# A helical minibinder for CIC11C00000000989

The target is CIC11C00000000989, a protein from [Candida] intermedia, possibly represented here by just one domain. Its binding site is a surface of strands and adjoining loops.

Target sequence: MKTDTVSVGEHDYTVAVQRSSDNKKAPILVYVNQVGNESLGCYIYSIASVRECYQSVLQGLENGDLHDFTANLGRVLVKRYHCPLYVSLSGGISMYDYGELSRAVVEKVDNGCYA

Starting binder: MKSKILRFHRRVFKKIQKRKKKFLKEVEKKFSKYKNNKEARKELKEFRKKFKESLKELKKLIQ

Predicted structure:
């Protein structure tokens, strides 16, 4: 599992990515925690068929901003990589920061196999 | 932090194991409106395989 720190807005985030280098069908794990946060966040499993993306909330509320962000990131990554995704977001992430944070996370997953 | 991340993922795996039958049942229910469609049945079969493989791979990663 590869771990890095990303700064967005007034917060730092620990981003951990697990992505197989030798099995492209293996699930990708993405864990994002706002530094200083001690609360359990949202954790969503995402998997797609040809027709649609199916999601299961494994931890956290099934509504609210954190859930919506986590679900959105899961859908984005499933469509991009065509493999099952485990995505966790934790901390008080504002809607103004989420866009930049999500783009940074996607970049880490793109580059994370060997970096 | 790594210890916290690892414990979190092990807890998630336990939750997935408890919920996998329910999750598959919910997905199969959504496919049931297409039960006479060969393509939809093939998609469900492929979905089950991917789901099973994802759990197997997660178990390997959190050990």
């Amino acid at each position: 599992m590869k771990t890095d720190t990303v700064s967005v807005g007034e917060h730092d985030y620990t981003v951990a990515v697990q992505r197989s280098s030798d099995n492209k069908k293996a699930p990708i794990l993405v864990y994002v925690n706002q530094v200083g946060n001690e609360s359990l966040g949202c954790y969503i499993y995402s998997i797609a068929s040809v027709r649609e993306c199916y999601q299961s909330v494994l931890q956290g509320l099934e509504n609210g901003d954190l859930h919506d962000f986590t679900a959105n990131l899961g859908r984005v990554l499933v469509k991009r990589y065509h493999c099952p995704l485990y995505v966790s977001l934790s901390g008080g992430i504002s809607m103004y920061d989420y866009g930049e944070l999500s783009r940074a996370v996607v970049e880490k997953v793109d580059n994370g196999c060997y970096a | 932090m790594k210890s916290k991340i690892l414990r979190f993922h092990r807890r998630v795996f336990k939750k997935i194991q408890k919920r996998k039958k329910k999750f598959l049942k919910e997905v199969e229910k959504k496919f049931s409106k297409y039960k006479n469609n060969k393509e939809a049945r093939k998609e469900l079969k492929e979905f089950r395989k991917k789901f099973k493989e994802s759990l197997k791979e997660l178990k390997k990663l959190i050990q």

The binder has 63 residues and lays two helices across the site. All structures and outcomes here are computed, and none has been measured. Substitutions are always in the binder, and each design is built on and compared with the incumbent, the best design so far.

## Contacts along both helices

Design 1 makes K15R and Y34R. K15 hydrogen-bonds to the target's Q59 and L58 backbone, while Y34, in a loop, has no lasting contact. Would the pair be expected to raise or lower binding?

Result: Raise it, most likely, and this becomes the incumbent. R15 keeps those hydrogen bonds, and R34 rests against the target's R51 despite their like charges. Some packing is lost elsewhere, so the contacts do not readily explain the gain.

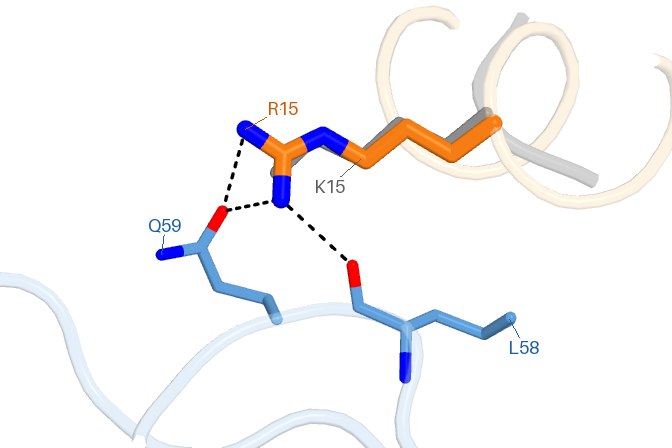
K15R beside the target's L58 and Q59, with the old side chain gray, the new one orange and target residues blue. Only one of the repeated predictions is pictured each time, with dashes for its possible hydrogen bonds; the description keeps to bonds found in a majority of the models.

Design 2 makes I16Y, where isoleucine packs against the target's Y45, L58 and Y86. Is it predicted to bind more tightly than the incumbent?

Result: No, predicted binding is essentially unchanged, and the incumbent stays. Y16 trades the target's Y86 for S56, apparently an even exchange.

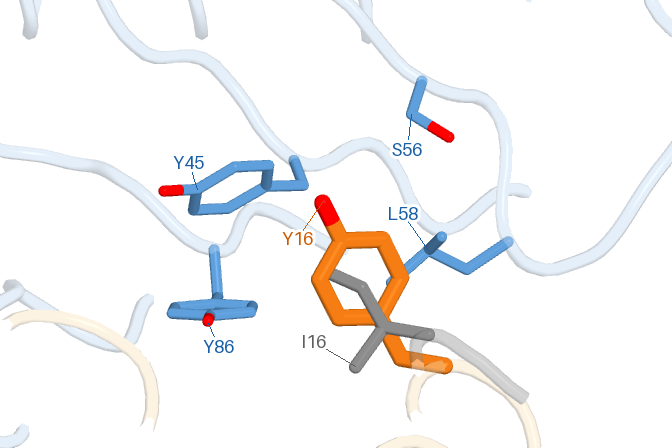
I16Y with the target's Y45, S56, L58 and Y86.

Design 3 makes K50M. K50 touches the target's I47 and P84 and hydrogen-bonds to its A48 backbone. True or false: this weakens predicted binding.

Result: False; it barely shifts, and K50 stays. M50 retains only the target's I47, suggesting that the hydrogen bond is dispensable or that new packing by binder S54 and L61 compensates.

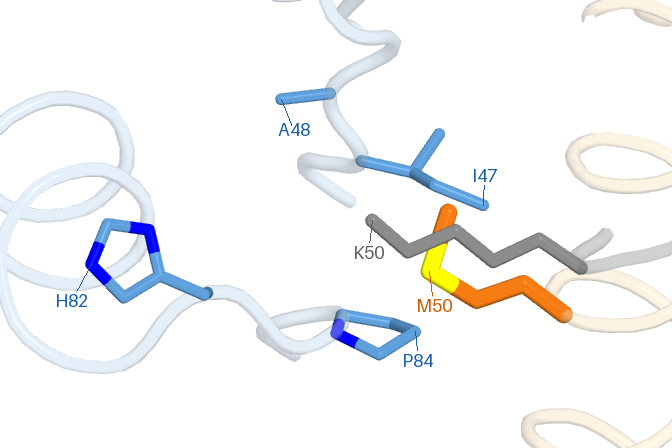
K50M with the target's I47, A48, H82 and P84.

Design 4 pairs I5W with F47M. I5 touches the target's M1 and Y31, and F47 its I47, A48 and Y54. Should binding be expected to rise or fall?

Result: Fall, most likely. The binder can no longer be placed with confidence. Crowding by tryptophan or loss of the phenyl ring could be responsible.

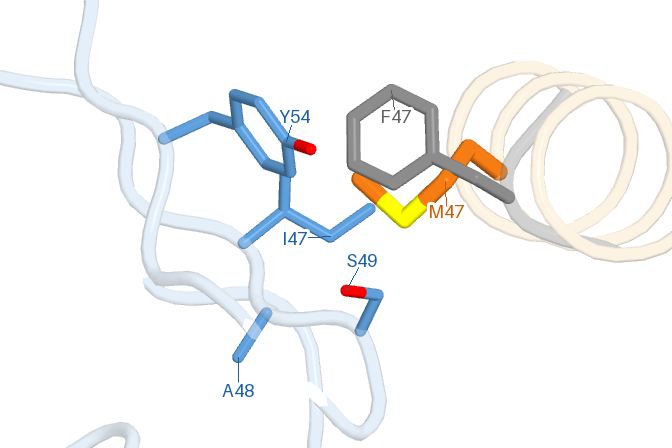
F47M with the target's I47, A48, S49 and Y54.

Design 5 makes R19F and K30W. R19 hydrogen-bonds to the target's backbone at V57 and L58, and K30 lies against its Y54. Is the modelled binding tighter?

Result: No, it is predicted to be far weaker, with no reliable placement. Phenylalanine cannot replace arginine's hydrogen bonds, though the bulky tryptophan may also contribute.

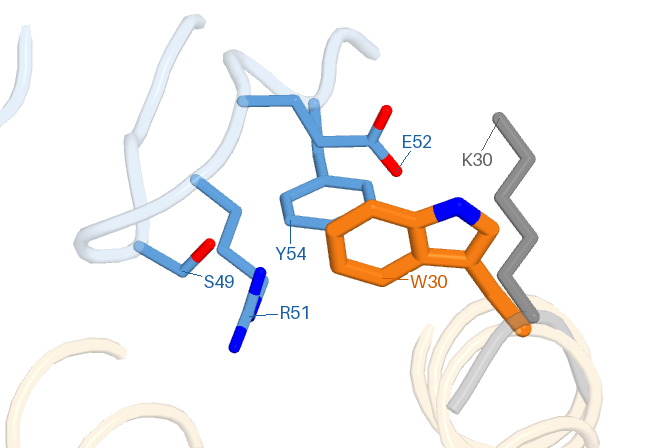
K30W, overlaid on the incumbent's pose, with the target's S49, R51, E52 and Y54.

Design 6 combines I16V and F51I. Both original residues touch the target's Y45, and I16 also reaches its L58 and Y86. True or false: predicted binding weakens.

Result: True, and the modelled arrangement is uncertain. Both side chains shrink, which may leave the target's Y45 poorly covered.

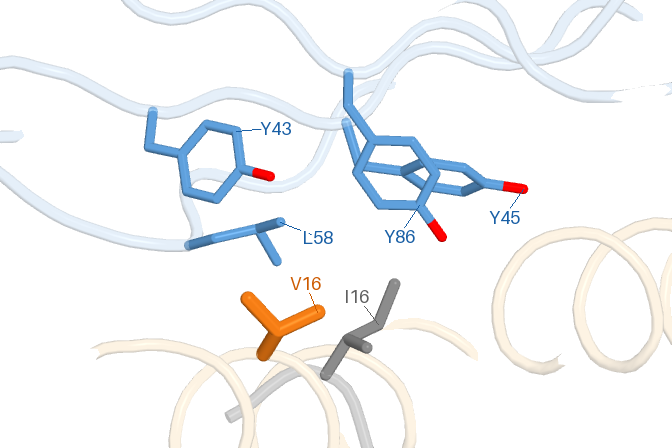
I16V with the target's Y43, Y45, L58 and Y86.

Design 7 makes R15D and R34N. R15 hydrogen-bonds to the target's L58 backbone and Q59, and R34 leans on its R51. Would these be expected to raise or lower binding?

Result: Lower it sharply, most likely, and no dependable pose emerges. Aspartate is short and cannot donate hydrogen bonds as lysine and arginine do, a plausible cause, although position 34 changes too.

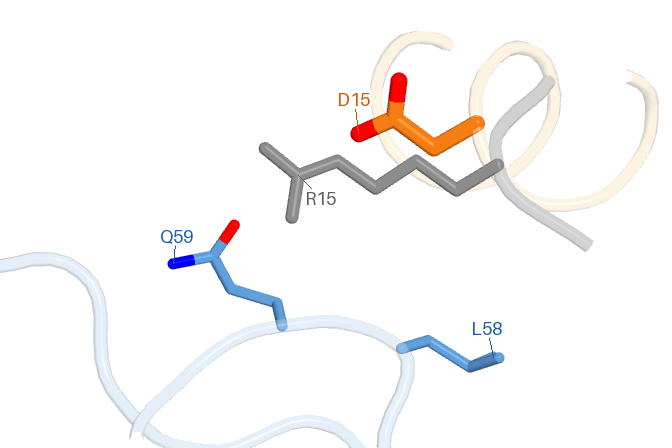
R15D with the target's L58 and Q59.

## The aromatic cluster and the second helix

Design 8 makes F47Q alone, replacing the ring that meets the target's I47, A48 and Y54. Is it predicted to bind more tightly?

Result: No, predicted binding is weaker, and the binder's position is unresolved. A polar amide is probably a poor partner for this largely nonpolar patch.

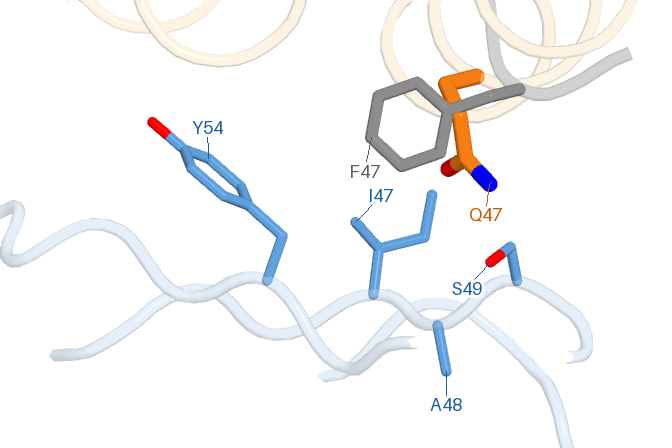
F47Q with the target's I47, A48, S49 and Y54.

Design 9 makes V27Y and F51W. V27 touches the target's Y54, and F51 its Y45. True or false: this is a weaker binder in the model.

Result: True, it is predicted to be much weaker, with no trustworthy pose. Both side chains grow and may overfill the space between the helices and the target.

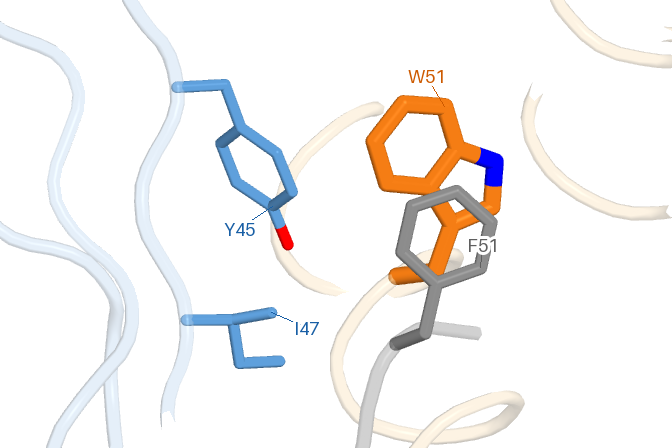
F51W with the target's Y45 and I47.

Design 10 makes K50F and L61G. K50 meets the target's I47, P84 and A48 backbone, and L61 its Q18. Which way should predicted binding move?

Result: Down, most likely. F50 loses the hydrogen bond but packs against the target's K25, I47, C83 and P84, while G61 only grazes its Q18. Since K50M is tolerated, the helix-loosening glycine is a reasonable suspect, though it is not tested alone.

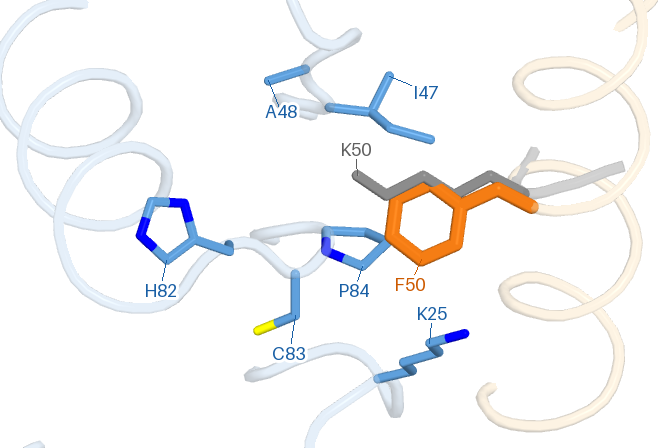
K50F with the target's K25, I47, A48, H82, C83 and P84.

Design 11 pairs F47M with L55I. F47 sits on the target's I47, A48 and Y54, while L55 just brushes its Y86. Is tighter binding predicted?

Result: No, weaker binding is predicted, and placement is uncertain. Flexible methionine may not replace a flat ring, and isoleucine suits a helix less well than leucine.

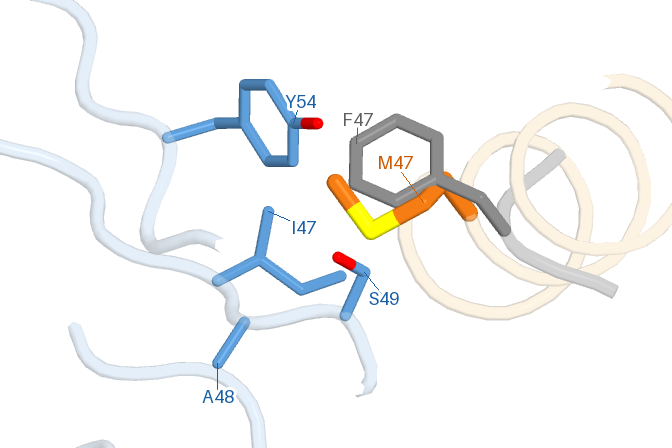
F47M with the target's I47, A48, S49 and Y54.

Design 12 makes F51W alone, enlarging the ring against the target's Y45. True or false: predicted binding weakens.

Result: True, and the pose is unreliable. Tryptophan seems too large here. The loss is smaller than in design 9, implying that V27Y adds a penalty there.

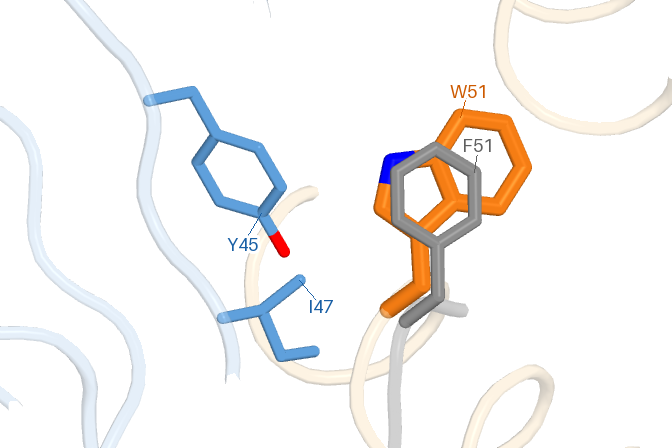
F51W with the target's Y45 and I47.

Design 13 makes R34Q and L61K, whose original residues touch the target's R51 and Q18, respectively. Would binding be expected to rise or fall?

Result: Fall, most likely, with no well-defined complex. Removing the like-charge pairing brings no net benefit. Arginine's packing, leucine's nonpolar surface or both may matter.

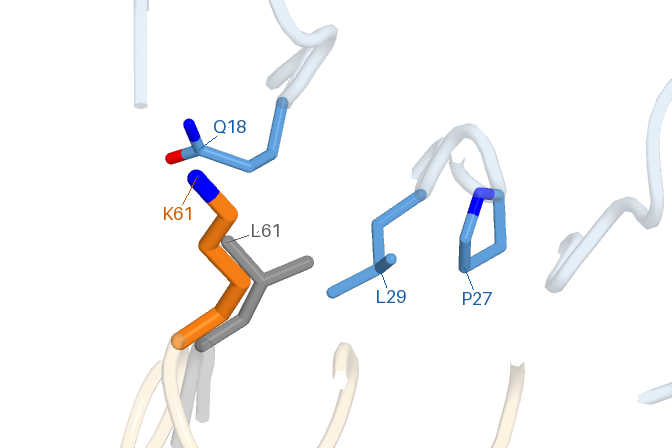
L61K with the target's Q18, P27 and L29.

Design 14 makes F23Q. F23 nestles among the target's Y45, I47, Y54 and S56. Is the variant predicted to bind more tightly?

Result: No, predicted binding is far weaker, and the binder finds no convincing position. So large an effect from one substitution suggests that this ring anchors the interface.

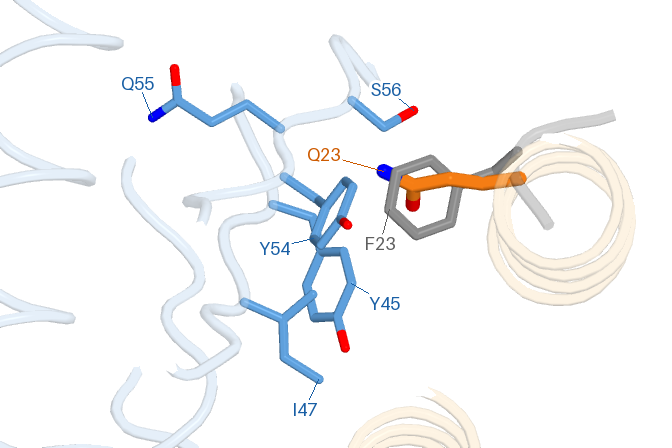
F23Q with the target's Y45, I47, Y54, Q55 and S56.

Design 15 makes F47L and F51L. F47 covers the target's I47, A48 and Y54, and F51 its Y45. True or false: modelled binding weakens.

Result: True, and the pose is in doubt. Leucine is still nonpolar, so ring size or shape probably matters in at least one position.

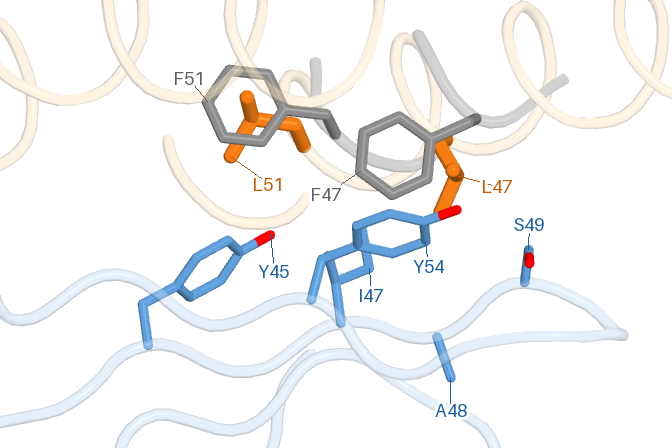
F47L and F51L with the target's Y45, I47, A48, S49 and Y54.

## The amino-terminal end of the first helix

Design 16 makes H9V, where histidine packs against the target's L29. Would this be expected to raise or lower binding?

Result: Raise it greatly, most likely, making this the incumbent. V9 keeps that contact. Binder K4 gains a salt bridge to the target's E38 and a hydrogen bond to its N37 backbone, and binder I5 reaches its A16. A small nonpolar side chain may let the helix settle better.

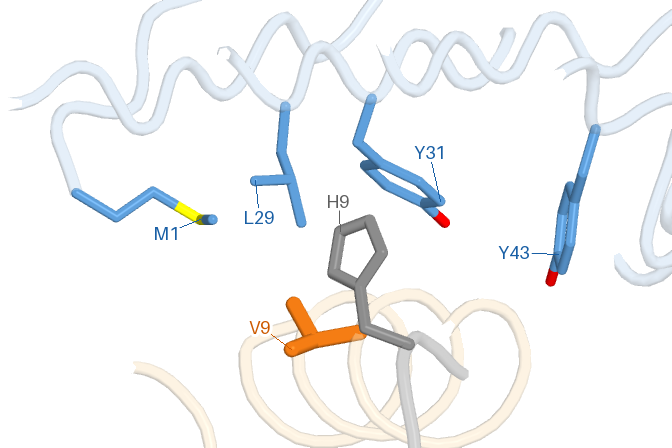
H9V with the target's M1, L29, Y31 and Y43.

Design 17 makes M1S and V12I. Binder M1 touches the target's T14, and V12 its Y43, L58 and Y86. Is tighter binding predicted?

Result: Yes, the model favors it, and it becomes the incumbent. S1 scarcely meets the target's T14, while I12 keeps valine's partners and adds the target's L29, which binder F8 lets go. Isoleucine may fill the hollow better, though its effect is not isolated.

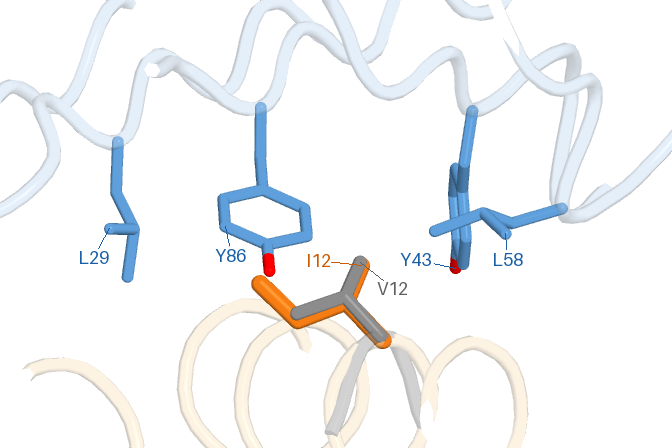
V12I with the target's L29, Y43, L58 and Y86.

Design 18 makes K4S and K49E. K4 engages the target's E38 and N37 backbone, while K49 has no persistent contact. True or false: predicted binding weakens.

Result: True. S4 loses both interactions and only skims the target's Y31, and E49 stays clear of the target. Losing K4's contacts is the likelier cause, though the charge reversal could contribute.

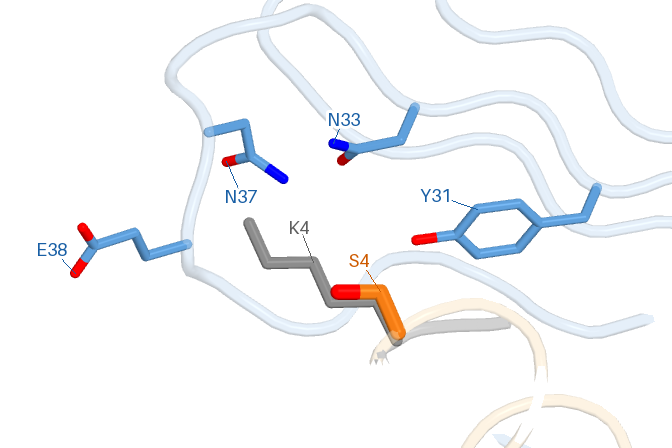
K4S with the target's Y31, N33, N37 and E38.

## What the target wants

The best overall is design 17, carrying M1S, H9V, V12I, K15R and Y34R. It is predicted to bind far better than the starting design, with a confidently modelled interface.

Final binder: SKSKILRFVRRIFKRIQKRKKKFLKEVEKKFSKRKNNKEARKELKEFRKKFKESLKELKKLIQ

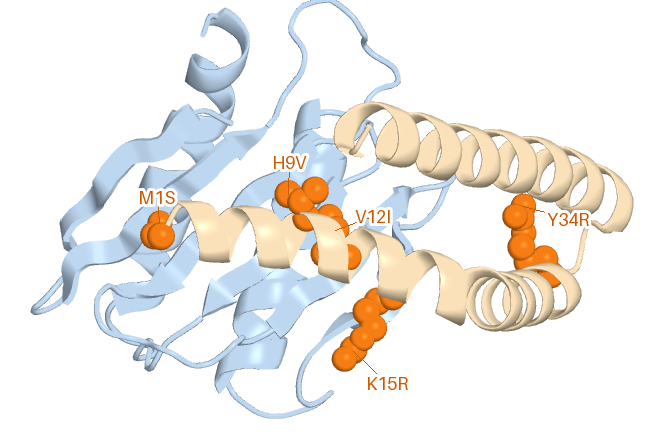
The final complex, with the target pale blue, the binder pale orange and side chains that differ from the start as orange spheres.

The predictions favor phenylalanine at binder positions 23, 47 and 51, against the target's Y45, I47 and Y54. Near the target's L29, Y43 and L58, they favor compact nonpolar side chains, V9 and I12, with I16 alongside, where tyrosine is also tolerated.

On evidence from paired substitutions, they also favor long, positive hydrogen-bond donors at binder positions 4, 15 and 19, facing the target's E38, Q59 and exposed backbone, and keeping binder R34 and L61. Binder position 50 accepts lysine or methionine.

The clearest things to avoid are glutamine at binder positions 23 and 47, tryptophan at 51 and a return to histidine at 9. With less certainty, the predictions also disfavor aspartate at 15 and a bulky ring at 27.